# Shaping a minibinder against a Zn-ribbon OB-fold protein

Our target is a Zn-ribbon domain-containing OB-fold protein from Alphaproteobacteria, possibly just one domain of it: MSDRVVSFGEVSPESEAFWNAAKEGKFLVKKCKSCNKVHWYPRAICPFCMSPDTEWVPGAGRGKIYSYSHMARAGVTIAYVTLEEGPSMMTNIVDCDPAALKIGQLVKLVFKPSDKGYPVPMFTPS

Our starting design is an 87-residue minibinder: GKLSKKEILDILRKRPGIPLLEKNLEKLDEGDEINLAFDENDEFPEEYAEVIAEIAKEYREKYGDKYNVNIEIFKENGQWKARITPQ

Computed backbone of the complex, before any changes:
Amino acid sequence: MSDRVVSFGEVSPESEAFWNAAKEGKFLVKKCKSCNKVHWYPRAICPFCMSPDTEWVPGAGRGKIYSYSHMARAGVTIAYVTLEEGPSMMTNIVDCDPAALKIGQLVKLVFKPSDKGYPVPMFTPS
Amino acid sequence: GKLSKKEILDILRKRPGIPLLEKNLEKLDEGDEINLAFDENDEFPEEYAEVIAEIAKEYREKYGDKYNVNIEIFKENGQWKARITPQ
């Protein structure tokens, strides 16, 4: 049972490969071949230069906390994590005492079950 | 060239911590609290209280009095934090 999970919306043609890889425990990110930037959430068109020349690449599943917000009674921590590849993504921080979290803290990806039939990317202190 | 207060507040509203506040405000229940951490390098912690208050006021005007909140800004372990609780 998943509490207060950041929602990524419905699976779409633009994101299908991400979720299929997630079912196998693999984290993919989308990289533009024209401007070499990685973006989040996966899109068919690069949001920085508008090029359609994008590719899926393996993501490291590592990053740093850029900001976080914790709801104490609900027990939910939402965060922006800045990935090693550059972009920040909104996600949950789990498997930790939220009082011990710090901005800049290293985190690693953990996929968590969801009630939608695919795991969702969350992060935990490294 | 110093930035005006309005310009500072406009910049602060766009920082990633503020969308996290909005997500948590949508889910804030009686008896809960939001604990928001800021970038430790921010220069304008007092202005964050004003931004948070403005957002809470906008939510109260749109959605009702449950978004009438108390805001405490403090520094803990080298990090600026805001504690936001319903009144």

The site centers on two target strands, Tyr66 to Met71 and Ile78 to Tyr80, with Met90 and the loop residues Arg4, Ala72, Arg73 and Ile103 around them. The binder's first strand pairs with the target's backbone at Tyr68 and His70, while its second helix sets Leu20 across both target strands. Every structure and binding effect we discuss is predicted from modelled interfaces, not measured.

## Trial 1: Lys23 to His

We begin in the binder's second helix, where Lys23 to His is expected to help. Lysine touches only the target's Met90, whereas histidine reaches Ile78 too. A compact ring may suit these nonpolar neighbors better than a flexible, charged chain. This becomes the best design so far.

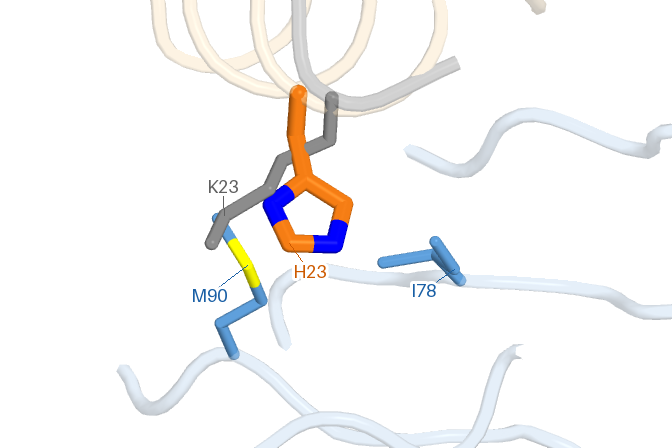
Lys23 to His beside Ile78 and Met90, with the old side chain gray, the new one orange and target residues blue. Only one of the repeated predictions is pictured each time, with dashes for its possible hydrogen bonds; the text goes by what most predictions agree on, which may be fewer bonds.

## Trial 2: Asp32 to Leu

With Asp32 to Leu, predicted affinity is far lower. The aspartate, in a binder loop, hydrogen-bonds to the target's backbone at Ala72, Arg73 and Ala74. Leucine's side chain can accept none of those bonds, which probably explains why the model cannot place this variant reliably.

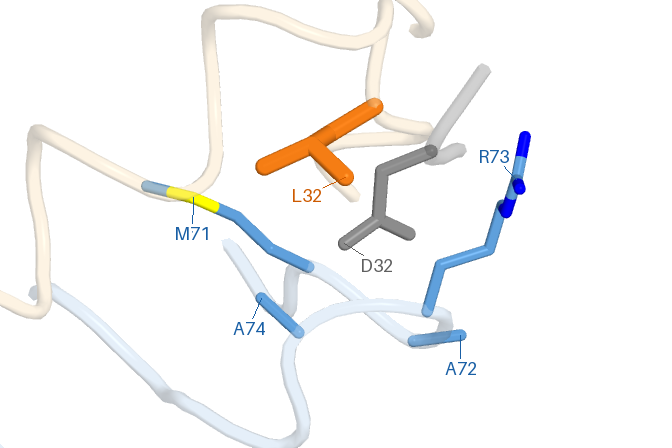
Asp32 to Leu, with the target's Met71, Ala72, Arg73 and Ala74.

## Trial 3: Glu33 to Asp

Next door, Glu33 to Asp scores far below the best design so far. Glutamate rests against the target's Ala72, and their backbones share a hydrogen bond. Aspartate keeps the charge and is only one carbon shorter, yet no dependable binding arrangement emerges. The contacts don't explain so large an effect.

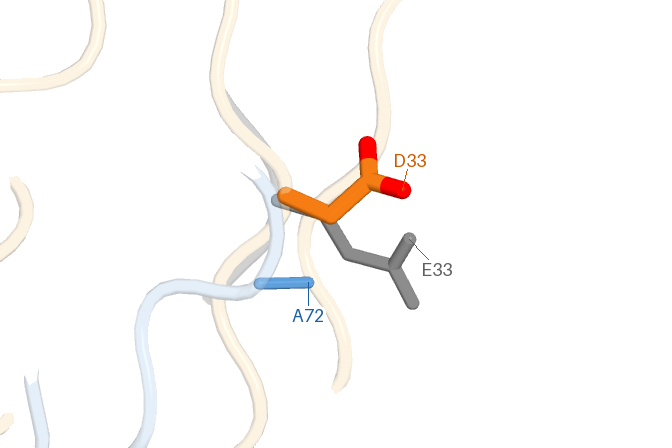
Glu33 to Asp beside the target's Ala72.

## Trial 4: Pro16 to Lys and Lys27 to His

Together, Pro16 to Lys and Lys27 to His leave predicted affinity about unchanged. Lys16 keeps proline's contact with the target's Tyr66, reaches Tyr80 and hydrogen-bonds to Ser88. His27 stays against the target's Arg4 and bonds to the backbone of Asp3, but the binder's His23 loses Met90. Extra contacts need not mean a better design, and we leave this pair behind.

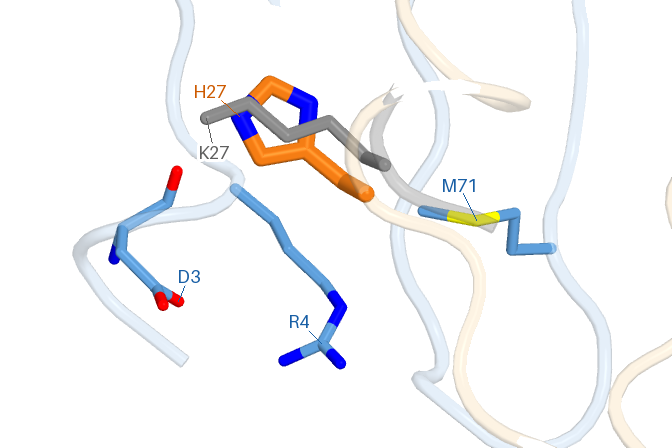
Lys27 to His, with the target's Asp3, Arg4 and Met71.

## Trial 5: Leu28 to Arg

Leu28 to Arg makes the design much less likely to bind, by the model. This loop leucine only grazes the target's Arg4 and Met71, yet with arginine the binder's placement becomes uncertain. Repulsion from Arg4 is one conceivable cause, and the loss of a nonpolar side chain is another.

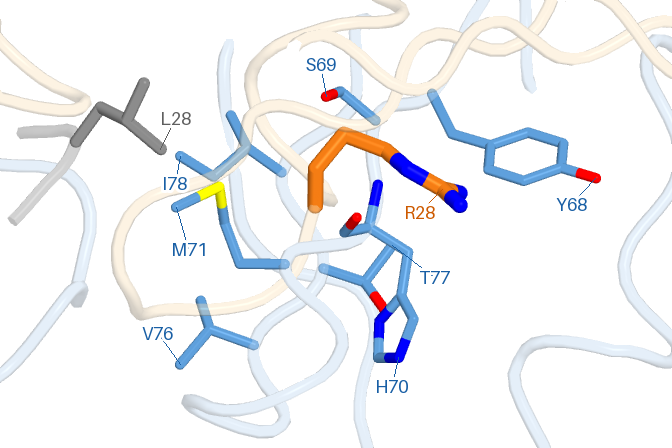
Leu28 to Arg laid onto the earlier design's pose, with target residues including Ser69, Met71 and Ile78.

## Trial 6: Leu28 to Glu

Leu28 to Glu is expected to hurt badly as well, and again yields no reliable complex. Since both charges fare poorly, repulsion from the target's Arg4 cannot be the common explanation. More plausibly, leucine's hydrophobic bulk holds the binder's loop in shape.

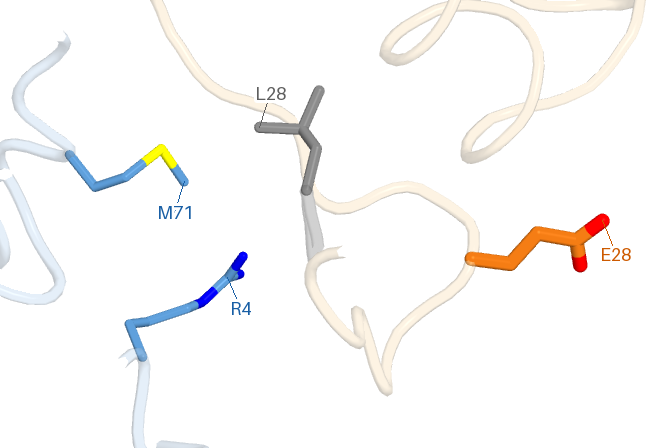
Leu28 to Glu laid onto the earlier design's pose, with the target's Arg4 and Met71.

## Trial 7: Glu33 to Arg

Predicted affinity is much lower with Glu33 to Arg, and the model cannot settle on a placement. Arginine could in principle keep the backbone bond to the target's Ala72. Charge alone doesn't account for this position either, since aspartate also scores poorly, so the preference for glutamate remains unexplained.

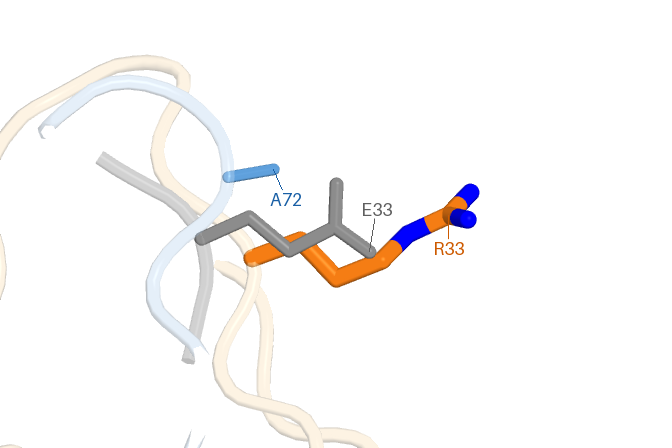
Glu33 to Arg beside the target's Ala72.

## Trial 8: Ala37 to Ser

In the binder's first strand, Ala37 to Ser scores below the best design so far. Alanine pairs with the backbone of the target's Tyr68 and nestles against that residue. Serine leaves the docking uncertain, perhaps because its hydroxyl lacks a partner in this nonpolar spot.

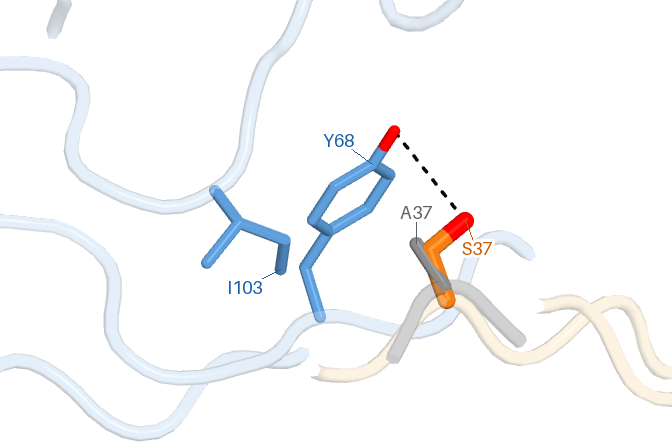
Ala37 to Ser, with the target's Tyr68 and Ile103.

## Trial 9: Pro19 to Asp and Lys27 to His

Combining Pro19 to Asp with Lys27 to His gives higher predicted affinity. In the second helix, proline merely touches the target's Tyr80, while aspartate also hydrogen-bonds to it. His27 again bonds to the backbone of the target's Asp3. Elsewhere, the binder's Asn24 gains Ile78 and its Ala37 gains Ile103, while His23 loses Met90.

Trial 4 makes Asp19 a tempting explanation, but neither mutation is tested alone. We carry both forward.

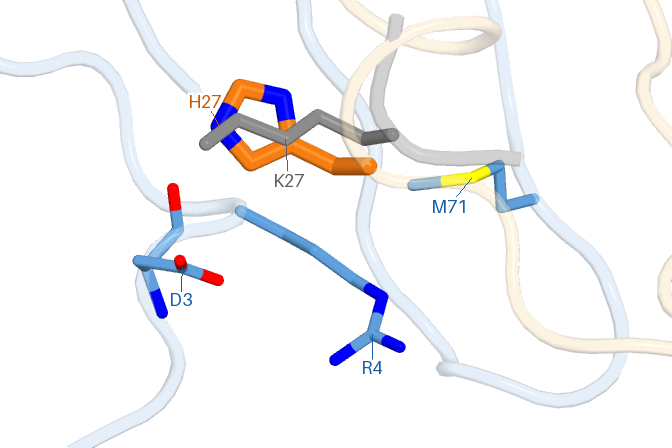
Lys27 to His near the target's Asp3, Arg4 and Met71.

## Trial 10: Leu20 to Val and His23 to Met

The pair Leu20 to Val and His23 to Met is expected to hurt. Leucine spans both target strands and Met90, but the shorter valine reaches only Tyr80. Met23 trades the target's Arg4 and Ile78 for Met90, and the binder's Asp19 and His27 each lose a hydrogen bond. An underfilled interface seems plausible, though we cannot divide the blame.

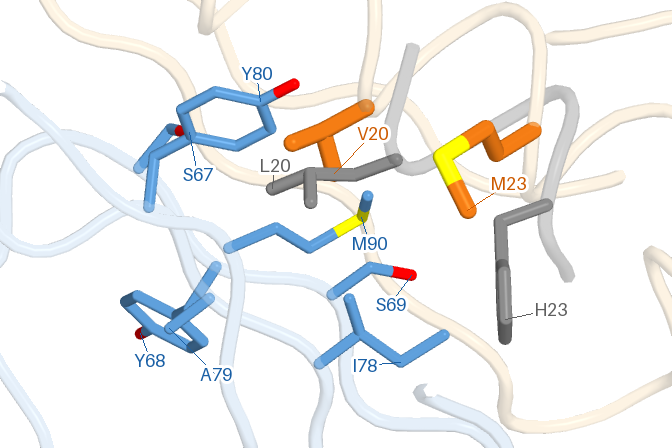
Leu20 to Val and His23 to Met, with target residues including Ile78, Tyr80 and Met90.

## Trial 11: Gly17 to Ser

With Gly17 to Ser, the design is much more likely to bind, by the model. Either residue only brushes the target's Ser67. The binder's Leu20 gains Ser69 and His23 regains Met90, while the new contacts of Asn24 and Ala37 from trial 9 disappear. Those exchanges hardly explain the gain; perhaps replacing flexible glycine steadies the start of the second helix. Ser17 stays.

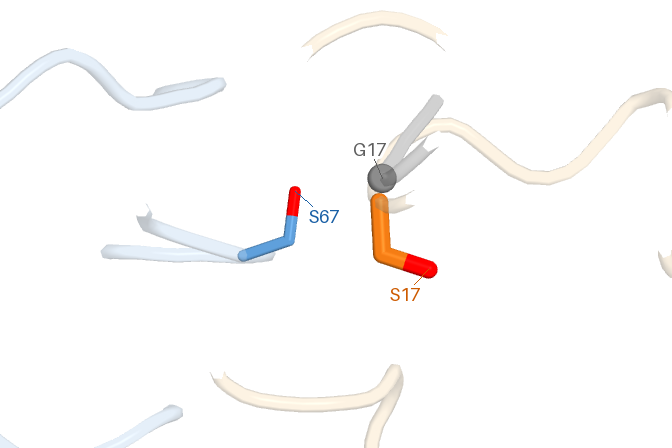
Gly17 to Ser beside the target's Ser67.

## Trial 12: Arg60 to Lys

Arg60 to Lys scores about level with the best design so far. Both side chains are positive, and from the binder's third helix neither makes lasting contact with the target. We keep arginine.

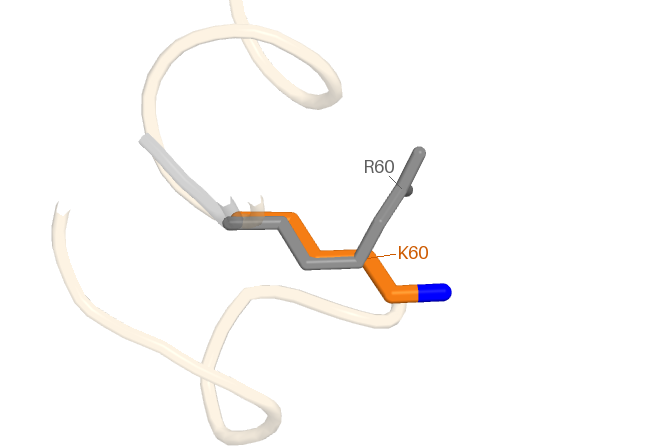
Arg60 to Lys, with no target residue close enough to draw.

## Trial 13: Pro16 to Lys and Thr85 to Ile

Pro16 to Lys with Thr85 to Ile scores above the best design so far. Like proline, Lys16 lies against the target's Tyr66 and Tyr80, and position 85 stays clear of the target. The binder's Lys14 and Arg15 now hydrogen-bond with Tyr66, although its Glu40 loses Ile103. Removing proline may let the loop settle closer, but isoleucine could matter through the fold. Both mutations go forward.

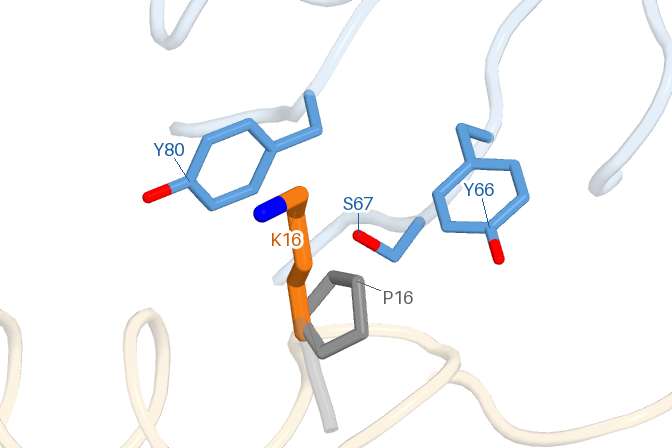
Pro16 to Lys, with the target's Tyr66, Ser67 and Tyr80.

## Trial 14: Gln79 to Tyr

In the binder's third strand, Gln79 to Tyr is expected to hurt considerably. Tyrosine keeps glutamine's contacts with the target's Lys102 and Ile103, including a hydrogen bond, but loses Tyr68. The binder's Ala37 also lets go of Ile103, and its Asn77 loses a bond to Lys102. The ring may be too bulky for this corner.

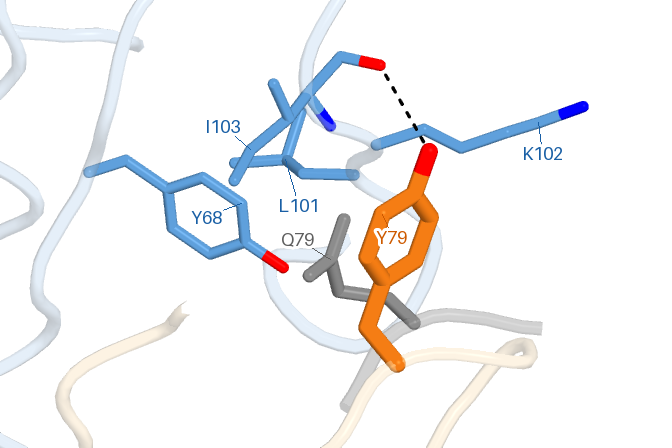
Gln79 to Tyr, with the target's Tyr68, Leu101, Lys102 and Ile103.

## Trial 15: Leu20 to Phe

Leu20 to Phe leaves predicted affinity far lower. Phenylalanine touches the same target residues as leucine, but the binder shifts. Its Lys14 and Arg15 lose their bonds with the target's Tyr66, even as Lys16 gains one to Ser88. The larger ring seems to fit only by displacing the binder.

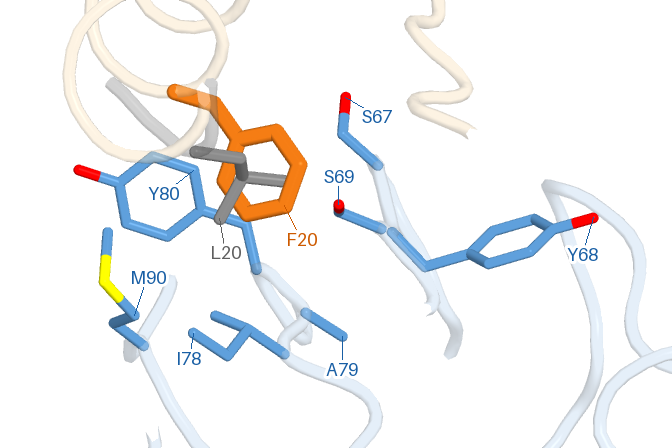
Leu20 to Phe, with the target's Ser67 to Ser69, Ile78 to Tyr80, and Met90.

## Trial 16: Asn35 to Lys

By the model, Asn35 to Lys is far less likely to bind. The first strand's backbone bond to the target's His70 survives, and the binder's Lys81 gains a bond to Tyr68. However, its Arg15 loosens from Tyr66 and Ser67, and its Gln79 loses Tyr68. These scattered changes don't reveal why lysine is disfavored.

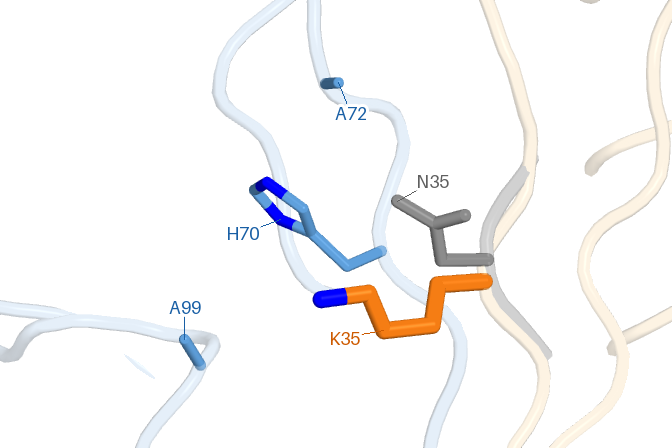
Asn35 to Lys, with the target's His70, Ala72 and Ala99.

## Trial 17: Ser17 to Gly and Asn24 to Gln

Ser17 to Gly with Asn24 to Gln scores far below the best design so far. The longer glutamine still touches the target's Ser69, but loses asparagine's hydrogen bond to it and the contacts with Met71 and Ile78. The binder's Lys14 and Arg15 also lose hydrogen bonds to the target. Since glycine undoes trial 11, we cannot pin the drop on glutamine.

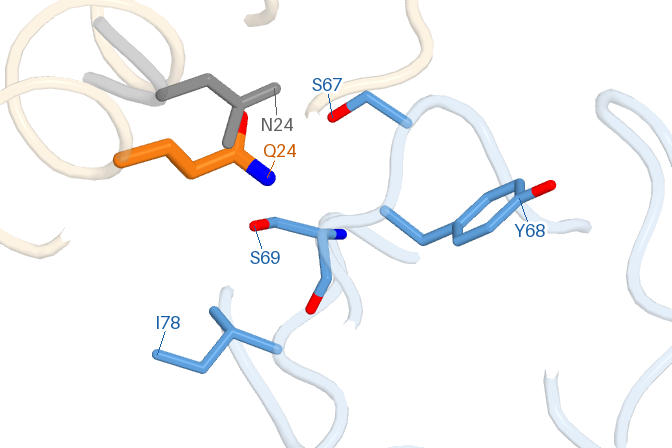
Asn24 to Gln near the target's Ser67, Tyr68, Ser69 and Ile78, with the old binder laid onto the new pose.

## What this target wants

The best design overall comes from trial 13 and carries Lys16, Ser17, Asp19, His23, His27 and Ile85. Its interface is modelled with confidence, and its predicted affinity is far higher than at the start.

Here is its sequence: GKLSKKEILDILRKRKSIDLLEHNLEHLDEGDEINLAFDENDEFPEEYAEVIAEIAKEYREKYGDKYNVNIEIFKENGQWKARIIPQ

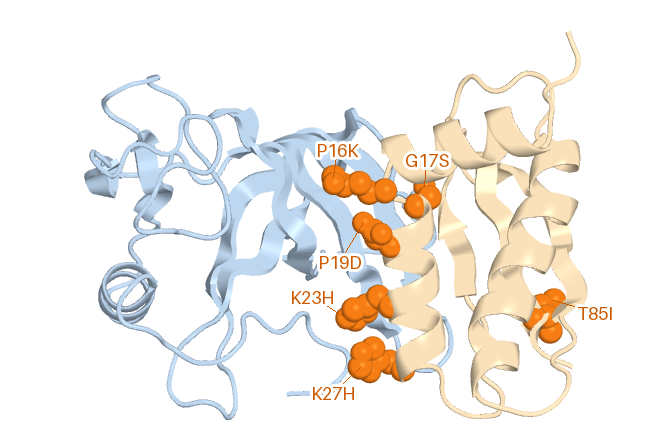
The final complex, with the target pale blue, the binder pale orange and side chains that differ from the start as orange spheres.

The predictions favor a medium-sized hydrophobic residue, Leu20, across the target's strands, with His23 against Ile78 and Met90 and with Ser17 early in the same helix. Around that center, Asp19 bonds to the target's Tyr80, Asn24 to Ser69, and Lys14 and Arg15 to Tyr66, although these bonds are never tested individually.

Along the target's strand edge, the model prefers Asn35 and a small, nonpolar Ala37. It favors Asp32 as a hydrogen-bond acceptor for the target's Ala72 to Ala74 loop, with Glu33 beside it, and a slender Gln79 near the target's Ile103.

The predictions argue against aromatic bulk at binder positions 20 and 79, either charge at 28, leucine at 32, lysine at 35 and glycine at 17. Even a shorter acid at 33 or an added hydroxyl at 37 is expected to hurt.